A phenylalanine on one helix of an archaeal indole-3-glycerol-phosphate synthase, an enzyme of tryptophan biosynthesis, is the landmark of this binding site. A 68-residue minibinder sets two helices around it and runs two strands alongside the target's own. Every structure and outcome here reflects how a prediction model sees the interface, and none comes from an experiment.

Target sequence: MINGKTVIAEVKTQSPFLFSSPKSWNELFDIANNFGDIISIHTDSCWGGSFNLLKKARKLTKKPILAKGLHKNNSEIEKSIELGADLVLVVGRLPHIHKEKCLIEPLNLKELKRIPEDFKVVWNSRDLSNGKMKKETFKDARKIWKG

Starting binder: NDDDDEGFAKRVIRLIDRKLAAARDRLIAQGKSPDETTDGLLALLRRELAKYGVATDVDNDGMVDWNN

Predicted structure:
Amino acid sequence: MINGKTVIAEVKTQSPFLFSSPKSWNELFDIANNFGDIISIHTDSCWGGSFNLLKKARKLTKKPILAKGLHKNNSEIEKSIELGADLVLVVGRLPHIHKEKCLIEPLNLKELKRIPEDFKVVWNSRDLSNGKMKKETFKDARKIWKG
Amino acid sequence: NDDDDEGFAKRVIRLIDRKLAAARDRLIAQGKSPDETTDGLLALLRRELAKYGVATDVDNDGMVDWNN
């Protein structure tokens, strides 16, 4: 933790946007677990993740775990929690279960406006469809988001 | 000996810790505020971790800002 700021450290061995790490998941996890206050573990293979890696991370750290995935359906949310996630990313929709553990990632400001204030929100400045930066900025989102 | 058996992750952690400590001292010596020093250290940490595939995001007043 740096001066009271909460750091979320993400283990990313690859991405769909032309990134690939030269190091193993284990090596990146150890680095992330040292510097992060919350450890983010990908569950989607396009980011080098899996549910098995989430399960493994739970055994290796006592820190809070964020499961990063689209979690397109409720069964994936439940699976992530069962395997040890304390928080679950949900992209582009509002979940009907485990609302208090979900971090909602709106795709744009229009979606952001529709999120009830009792949800936790993540603004992603990168457009997941093309890998480019959005014109809608975090500053724009912060002006709208009241939570 | 134990230092020669030290794994890659431990060596990277030690290097980054040294860089953060040196950067903190430098920013303080330059008269930076606590908030400016925090921002500088977070920026350094982000750059160093990104080299390996460890992204970092920071919670800003109840909203997480990231550019995944």
């Amino acid at each position: 933790m740096i001066n009271g700021k909460t750091v979320i450290a993400e283990v990313k061995t690859q991405s769909p946007f032309l990134f690939s790490s030269p190091k193993s998941w284990n090596e990146l996890f150890d680095i992330a677990n040292n510097f992060g206050d919350i450890i983010s573990i990908h569950t989607d293979s396009c980011w080098g993740g899996s549910f098995n890696l989430l399960k493994k991370a739970r055994k290796l750290t006592k820190k809070p775990i964020l499961a990063k995935g689209l979690h397109k359906n409720n069964s994936e949310i439940e699976k992530s929690i069962e395997l040890g996630a304390d928080l679950v990313l949900v992209v582009g929709r509002l979940p009907h279960i485990h609302k208090e553990k979900c971090l909602i990632e709106p795709l744009n400001l229009k979606e952001l406006k529709r999120i009830p204030e009792d949800f936790k929100v993540v603004w992603n400045s990168r457009d997941l469809s093309n890998g480019k930066m959005k014109k809608e900025t975090f500053k724009d989102a912060r002006k709208i988001w009241k939570g | 000996n134990d230092d020669d058996d030290e794994g890659f992750a431990k060596r990277v952690i030690r290097l980054i810790d040294r860089k953060l400590a040196a950067a903190r001292d430098r920013l303080i010596a330059q008269g930076k505020s606590p908030d400016e020093t925090t921002d500088g250290l977070l920026a350094l940490l982000r750059r160093e971790l990104a080299k390996y595939g460890v992204a970092t995001d920071v919670d800003n007043d109840g909203m997480v800002d990231w550019n995944n």

Each mutant adds swaps to the working design, the best binder so far, and is compared with it.

What happens when the starting binder takes Ile13Ser and Val64Leu? Computed binding goes down. Serine hydrogen-bonds to target Asn34 but gives up the isoleucine's contact with target Ile31, while Leu64 keeps the valine's strand pairing and packing. The lost nonpolar contact is the likelier cause.

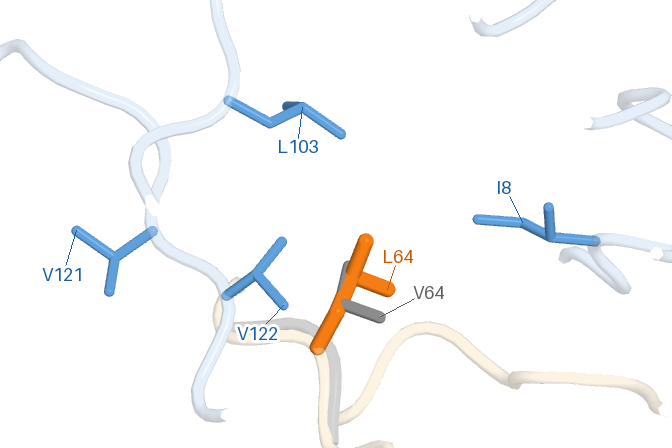
Val64Leu near target Ile8, Val121 and Val122, with the old side chain gray, the new one orange and target residues blue. In every panel, a dashed line is a polar contact in that particular model; only those that persist from model to model count as bonds in the text.

How does a mutant with Ile16Ser and Val58Ile fare? It is expected to be a weaker binder. Serine, in the first helix, still touches target Phe35 but offers that ring little nonpolar surface. In the first strand, position 58 trades target Lys5 for Val7.

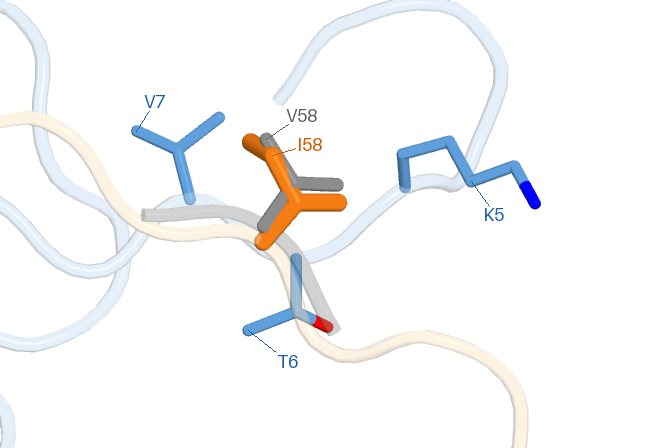
Val58Ile beside target Lys5, Thr6 and Val7.

What do Ala9Phe and Leu42Ile do together? They bring a large predicted loss. Phenylalanine leaves target Asp30 for Glu27 and Ile31, and binder Ile13 loses Ile31, suggesting that the ring displaces the first helix. Ile42, in the second helix, still meets target Ile2 and Lys5.

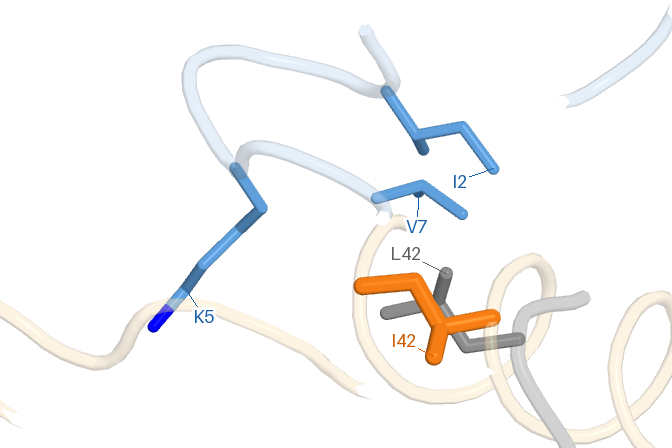
Leu42Ile with target Ile2, Lys5 and Val7.

Where do Asp17Ser, Ala50Glu and Asn68Asp leave the design? Computed binding is about unchanged. Ser17 only grazes target Phe35, and position 50 has no lasting target contact either way. The terminal aspartate trades hydrogen bonds to target Lys68 and Arg126 for a salt bridge to Lys12 near the like-charged Glu10, so the effects may cancel. The starting binder stays.

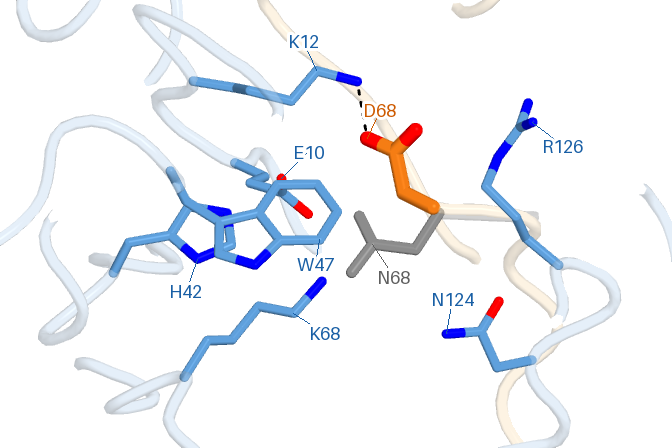
Asn68Asp among target Glu10, Lys12, Lys68, Asn124 and Arg126.

What follows from Ala9Lys, Asp57Tyr and Met63Arg? The predicted effect is negative. Lysine gains a salt bridge to target Asp30, and tyrosine a hydrogen bond to Glu10. However, methionine in the second strand had nestled among target Val121, Phe138 and Trp145, and arginine abandons them to sit near the like-charged Arg142. That may outweigh the new bonds.

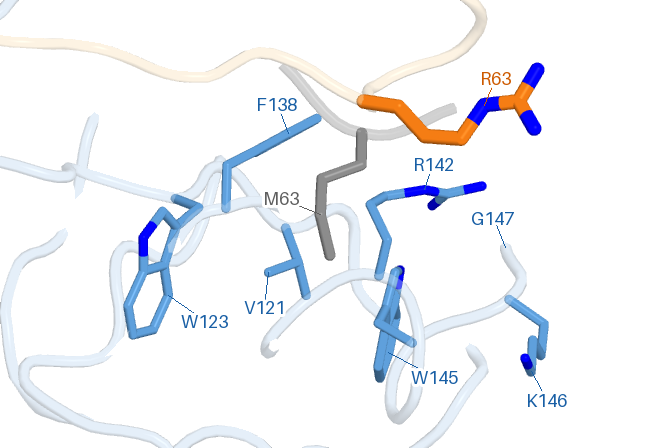
Met63Arg with target Val121, Phe138, Arg142 and Trp145.

Do Asp59Ser, Asp65Val and Asn67Tyr make a difference? Predicted binding holds roughly level, so the swaps are not kept. Ser59 preserves the backbone bond to target Thr6, and Val65 still leans on target Phe138. Tyr67 exchanges contact with target Met133 for a backbone bond to Arg126. These positions appear tolerant.

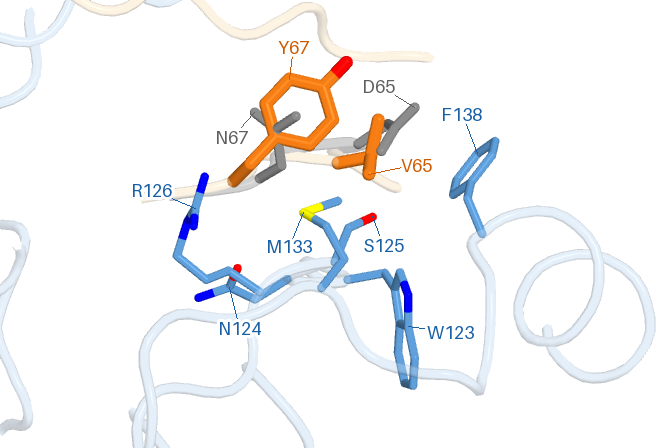
Asn67Tyr and Asp65Val near target Arg126, Met133 and Phe138.

What about Leu42Ile combined with Gly53Tyr? Computed binding goes down steeply, and the mutant cannot be placed reliably on the target. Glycine, in the loop before the first strand, had bonded to the backbone of target Lys12, and a ring may not fit there. Yet Leu42Ile has now appeared in two large losses, so either swap could be responsible.

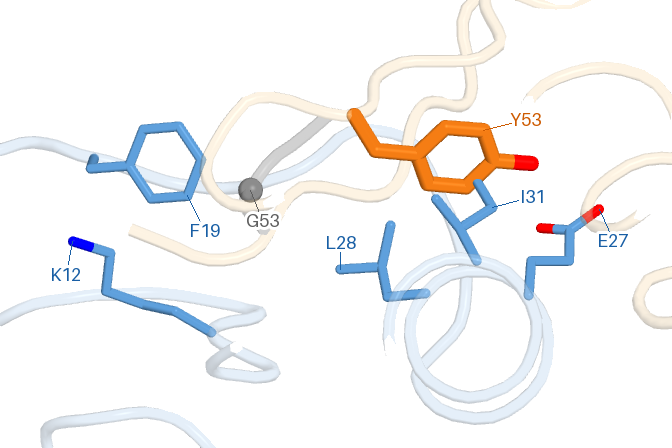
Gly53Tyr, laid onto the earlier design's pose, near target Lys12, Phe19 and Leu28.

How does the interface respond to Ala9Arg and Gly62Thr? The pair is predicted to diminish binding greatly. Threonine, in the turn between the strands, adds hydrogen bonds to target Arg142 and Trp145, but binder Asp61 loses its bond to Arg142. Arg9 stays against target Asp30 while binder Ile13 loses Ile31, as in both earlier mutants with a large residue 9. Crowding of the helix or strain in the turn could explain this.

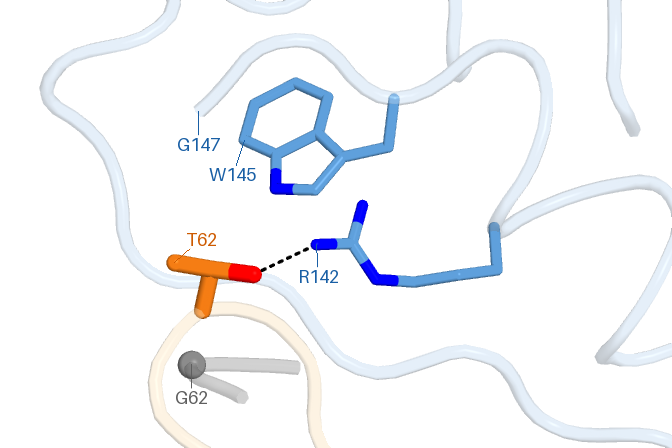
Gly62Thr beside target Arg142, Trp145 and Gly147.

What comes of Leu41Lys and Leu49Phe in the second helix? The result is a large predicted loss, with no dependable bound arrangement. The leucines had brushed target Ile2 and rested against Phe35, respectively. Added charge or bulk may upset this nonpolar face, though there are no new contacts to judge by.

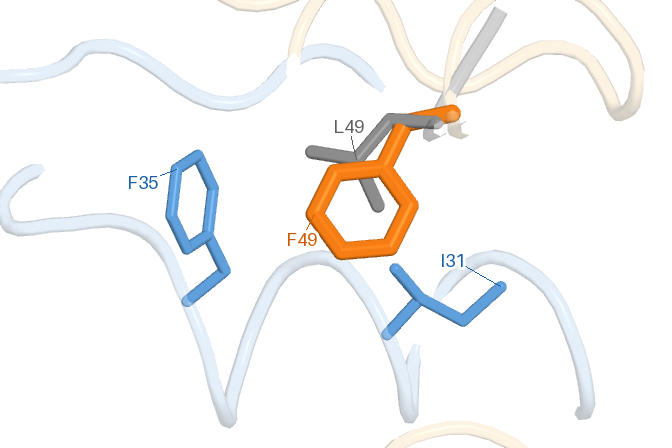
Leu49Phe near target Ile31 and Phe35.

How do Val12Ala, Thr56Val and Val58Ile compare with the starting binder? The predicted effect is about neutral, and they are set aside. Position 12 loosens its contact with target Ile31, and position 56 with Val7, which Ile58 now reaches instead of Lys5. Since Val58Ile is tolerated here, Ile16Ser looks the likelier cause of the earlier loss they shared.

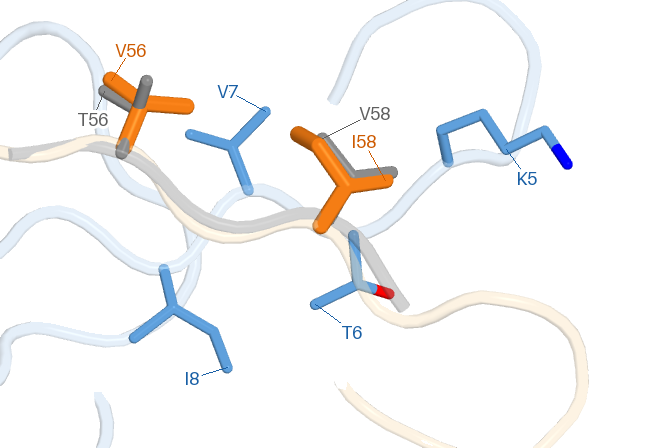
Val58Ile and Thr56Val along target Lys5, Thr6, Val7 and Ile8.

What is the effect of Ile16Val, Thr56Val and Asn60Arg? Computed binding goes up, and this mutant becomes the working design. Val16 keeps a nonpolar contact with target Phe35, while Val56 only skims the target strand. Arginine retains the backbone bond to target Arg142 and lays its long side chain against Phe138. Binder Val64 and Trp66 also reach target Leu103. The extra packing may explain the gain, though no swap is isolated.

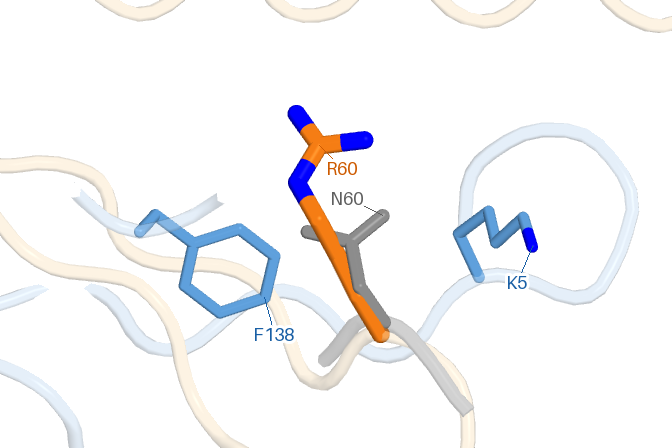
Asn60Arg with target Lys5 and Phe138.

What happens when the first strand takes Asp57Asn and Asp59Val? This mutant is expected to be a stronger binder and becomes the working design. Both positions keep their backbone bonds, to target Ile8 and Thr6. Asparagine removes a negative charge beside target Glu10, and valine, a good strand former, adds packing against Thr6. Both plausibly help.

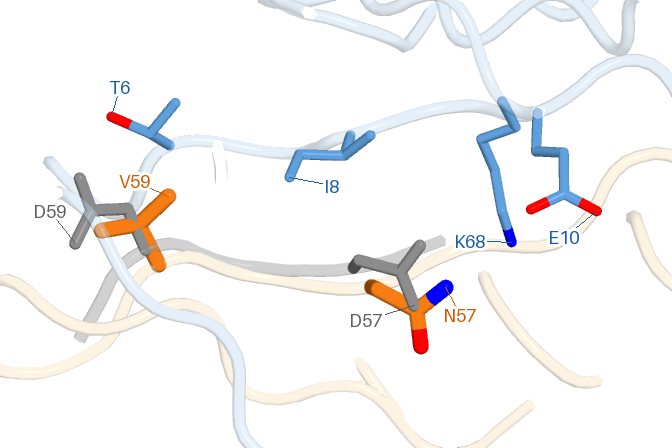
Asp57Asn and Asp59Val beside target Thr6, Ile8 and Glu10.

How does the working design fare with Asp17Thr, Ala55Ser and Asn68Ser? They give a predicted gain, and all are carried forward. Ser55 keeps the backbone pairing with target Glu10 and adds a hydrogen bond to Lys12. Ser68 makes a backbone bond to target Arg126, which asparagine had by now only brushed, while Thr17 eases away from Phe35. Small polar residues seem to suit the charged patch around Lys12.

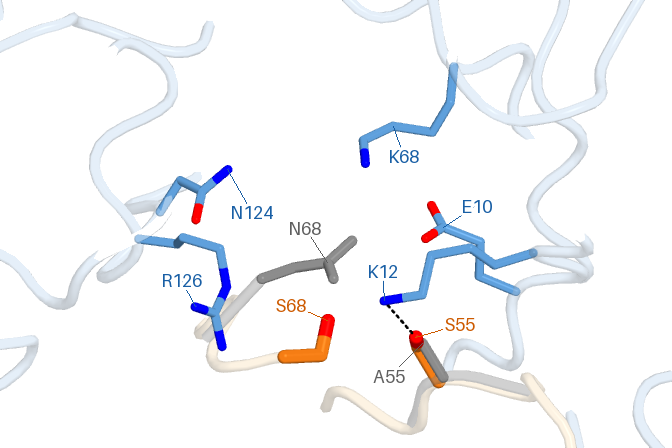
Ala55Ser and Asn68Ser near target Glu10, Lys12 and Arg126.

What do Val12Leu, Ile13Asn and Gly53Glu bring? Computed binding goes down. Binder positions 12 and 13 both leave target Ile31, although Asn13 bonds to the backbone of Asn34. Glutamate reaches target Phe19 and Ser21 but forfeits glycine's backbone bond to Lys12. The new contacts apparently fail to repay the old.

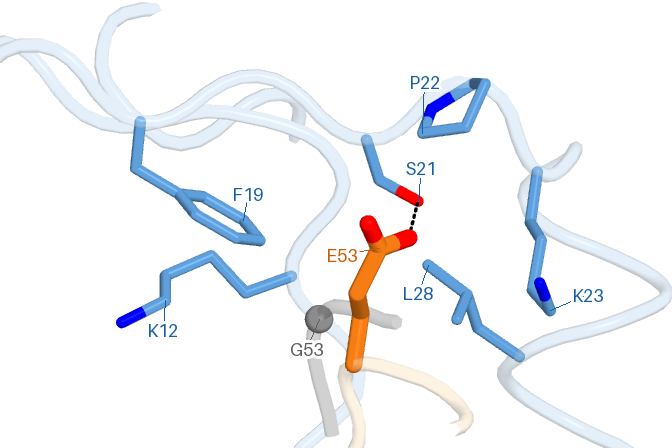
Gly53Glu with target Lys12, Phe19, Ser21 and Pro22.

What if the second strand takes Met63Val, Asp65Tyr and Trp66Val? The predicted effect is negative. Val63 retains only target Phe138 from methionine's pocket, and Tyr65 touches that ring as aspartate did. Val66 keeps the strand pairing but loses tryptophan's reach to target Ile8, Glu10, Leu66 and Lys68. The valines probably leave too much space unfilled.

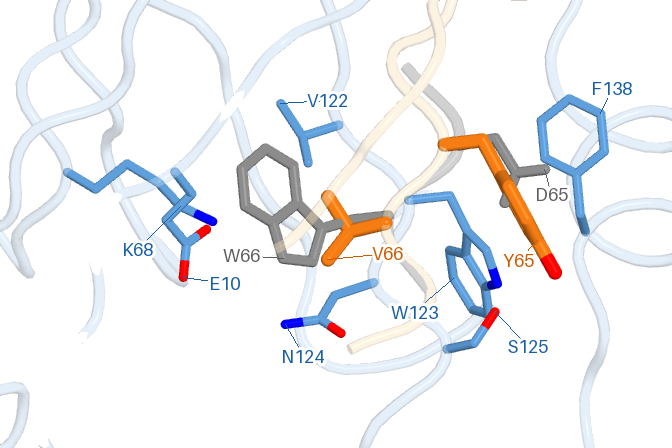
Trp66Val and Asp65Tyr near target Glu10, Lys68, Val122 and Phe138.

Where do Ile13Ser and Ser68Asn lead? They are predicted to diminish binding. Ser13 again trades target Ile31 for a hydrogen bond to Asn34. Asn68 keeps the bond to target Arg126 and adds one to Lys68, while binder Trp66 loses Ile8 and Glu10. Every polar residue tried at 13 accompanies a predicted loss, though always with other swaps.

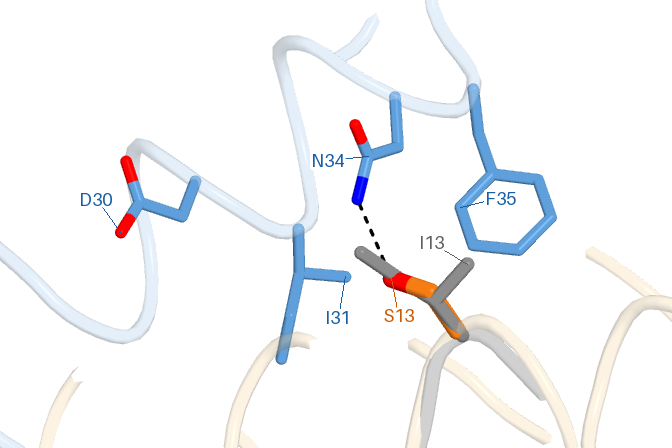
Ile13Ser beside target Ile31, Asn34 and Phe35.

What is the outcome of Gly53Ser, Asn57Ser and Met63Phe? It is a predicted loss. Ser53 touches target Phe19 but lacks the backbone bond to Lys12, whereas Ser57 preserves its pairing with target Ile8. Phenylalanine fills most of methionine's pocket but misses target Leu112. The missing backbone bond, also seen with Gly53Glu, is a reasonable suspect.

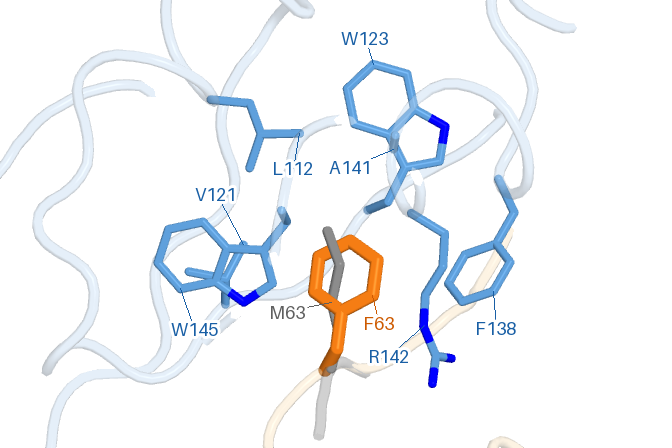
Met63Phe among target Leu112, Val121, Trp123, Phe138 and Trp145.

The best design overall carries Ile16Val, Asp17Thr, Ala55Ser, Thr56Val, Asp57Asn, Asp59Val, Asn60Arg and Asn68Ser. It is expected to be a far stronger binder than the start, and its interface is modelled with confidence.

Final binder: NDDDDEGFAKRVIRLVTRKLAAARDRLIAQGKSPDETTDGLLALLRRELAKYGVSVNVVRDGMVDWNS

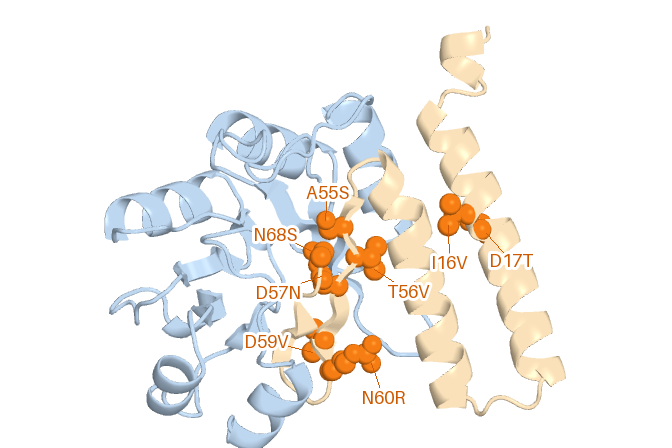
The final complex, with the target pale blue, the binder pale orange and side chains that differ from the start as orange spheres.

Against target Ile31 and Phe35, the predictions favor aliphatic helix residues: isoleucine at binder position 13, valine or isoleucine at 16, and leucine at 49. They also favor keeping alanine at 9 and leucines at 41 and 42, although these were never changed alone.

Along the target's strands, they favor unbroken backbone pairing, with glycine at binder position 53, serine at 55, uncharged asparagine at 57 and valine at 59. Binder Met63 and Trp66 supply the broadest packing, supported by Val64, with Arg60 against target Phe138 and Ser68 bonded to target Arg126. The changes they discourage are large side chains at 9, polar ones at 13 and 16, replacing the glycines at 53 and 62, and shrinking or charging the big anchors of the second strand. In these mutants, a new hydrogen bond or salt bridge seldom appears to make up for lost nonpolar packing.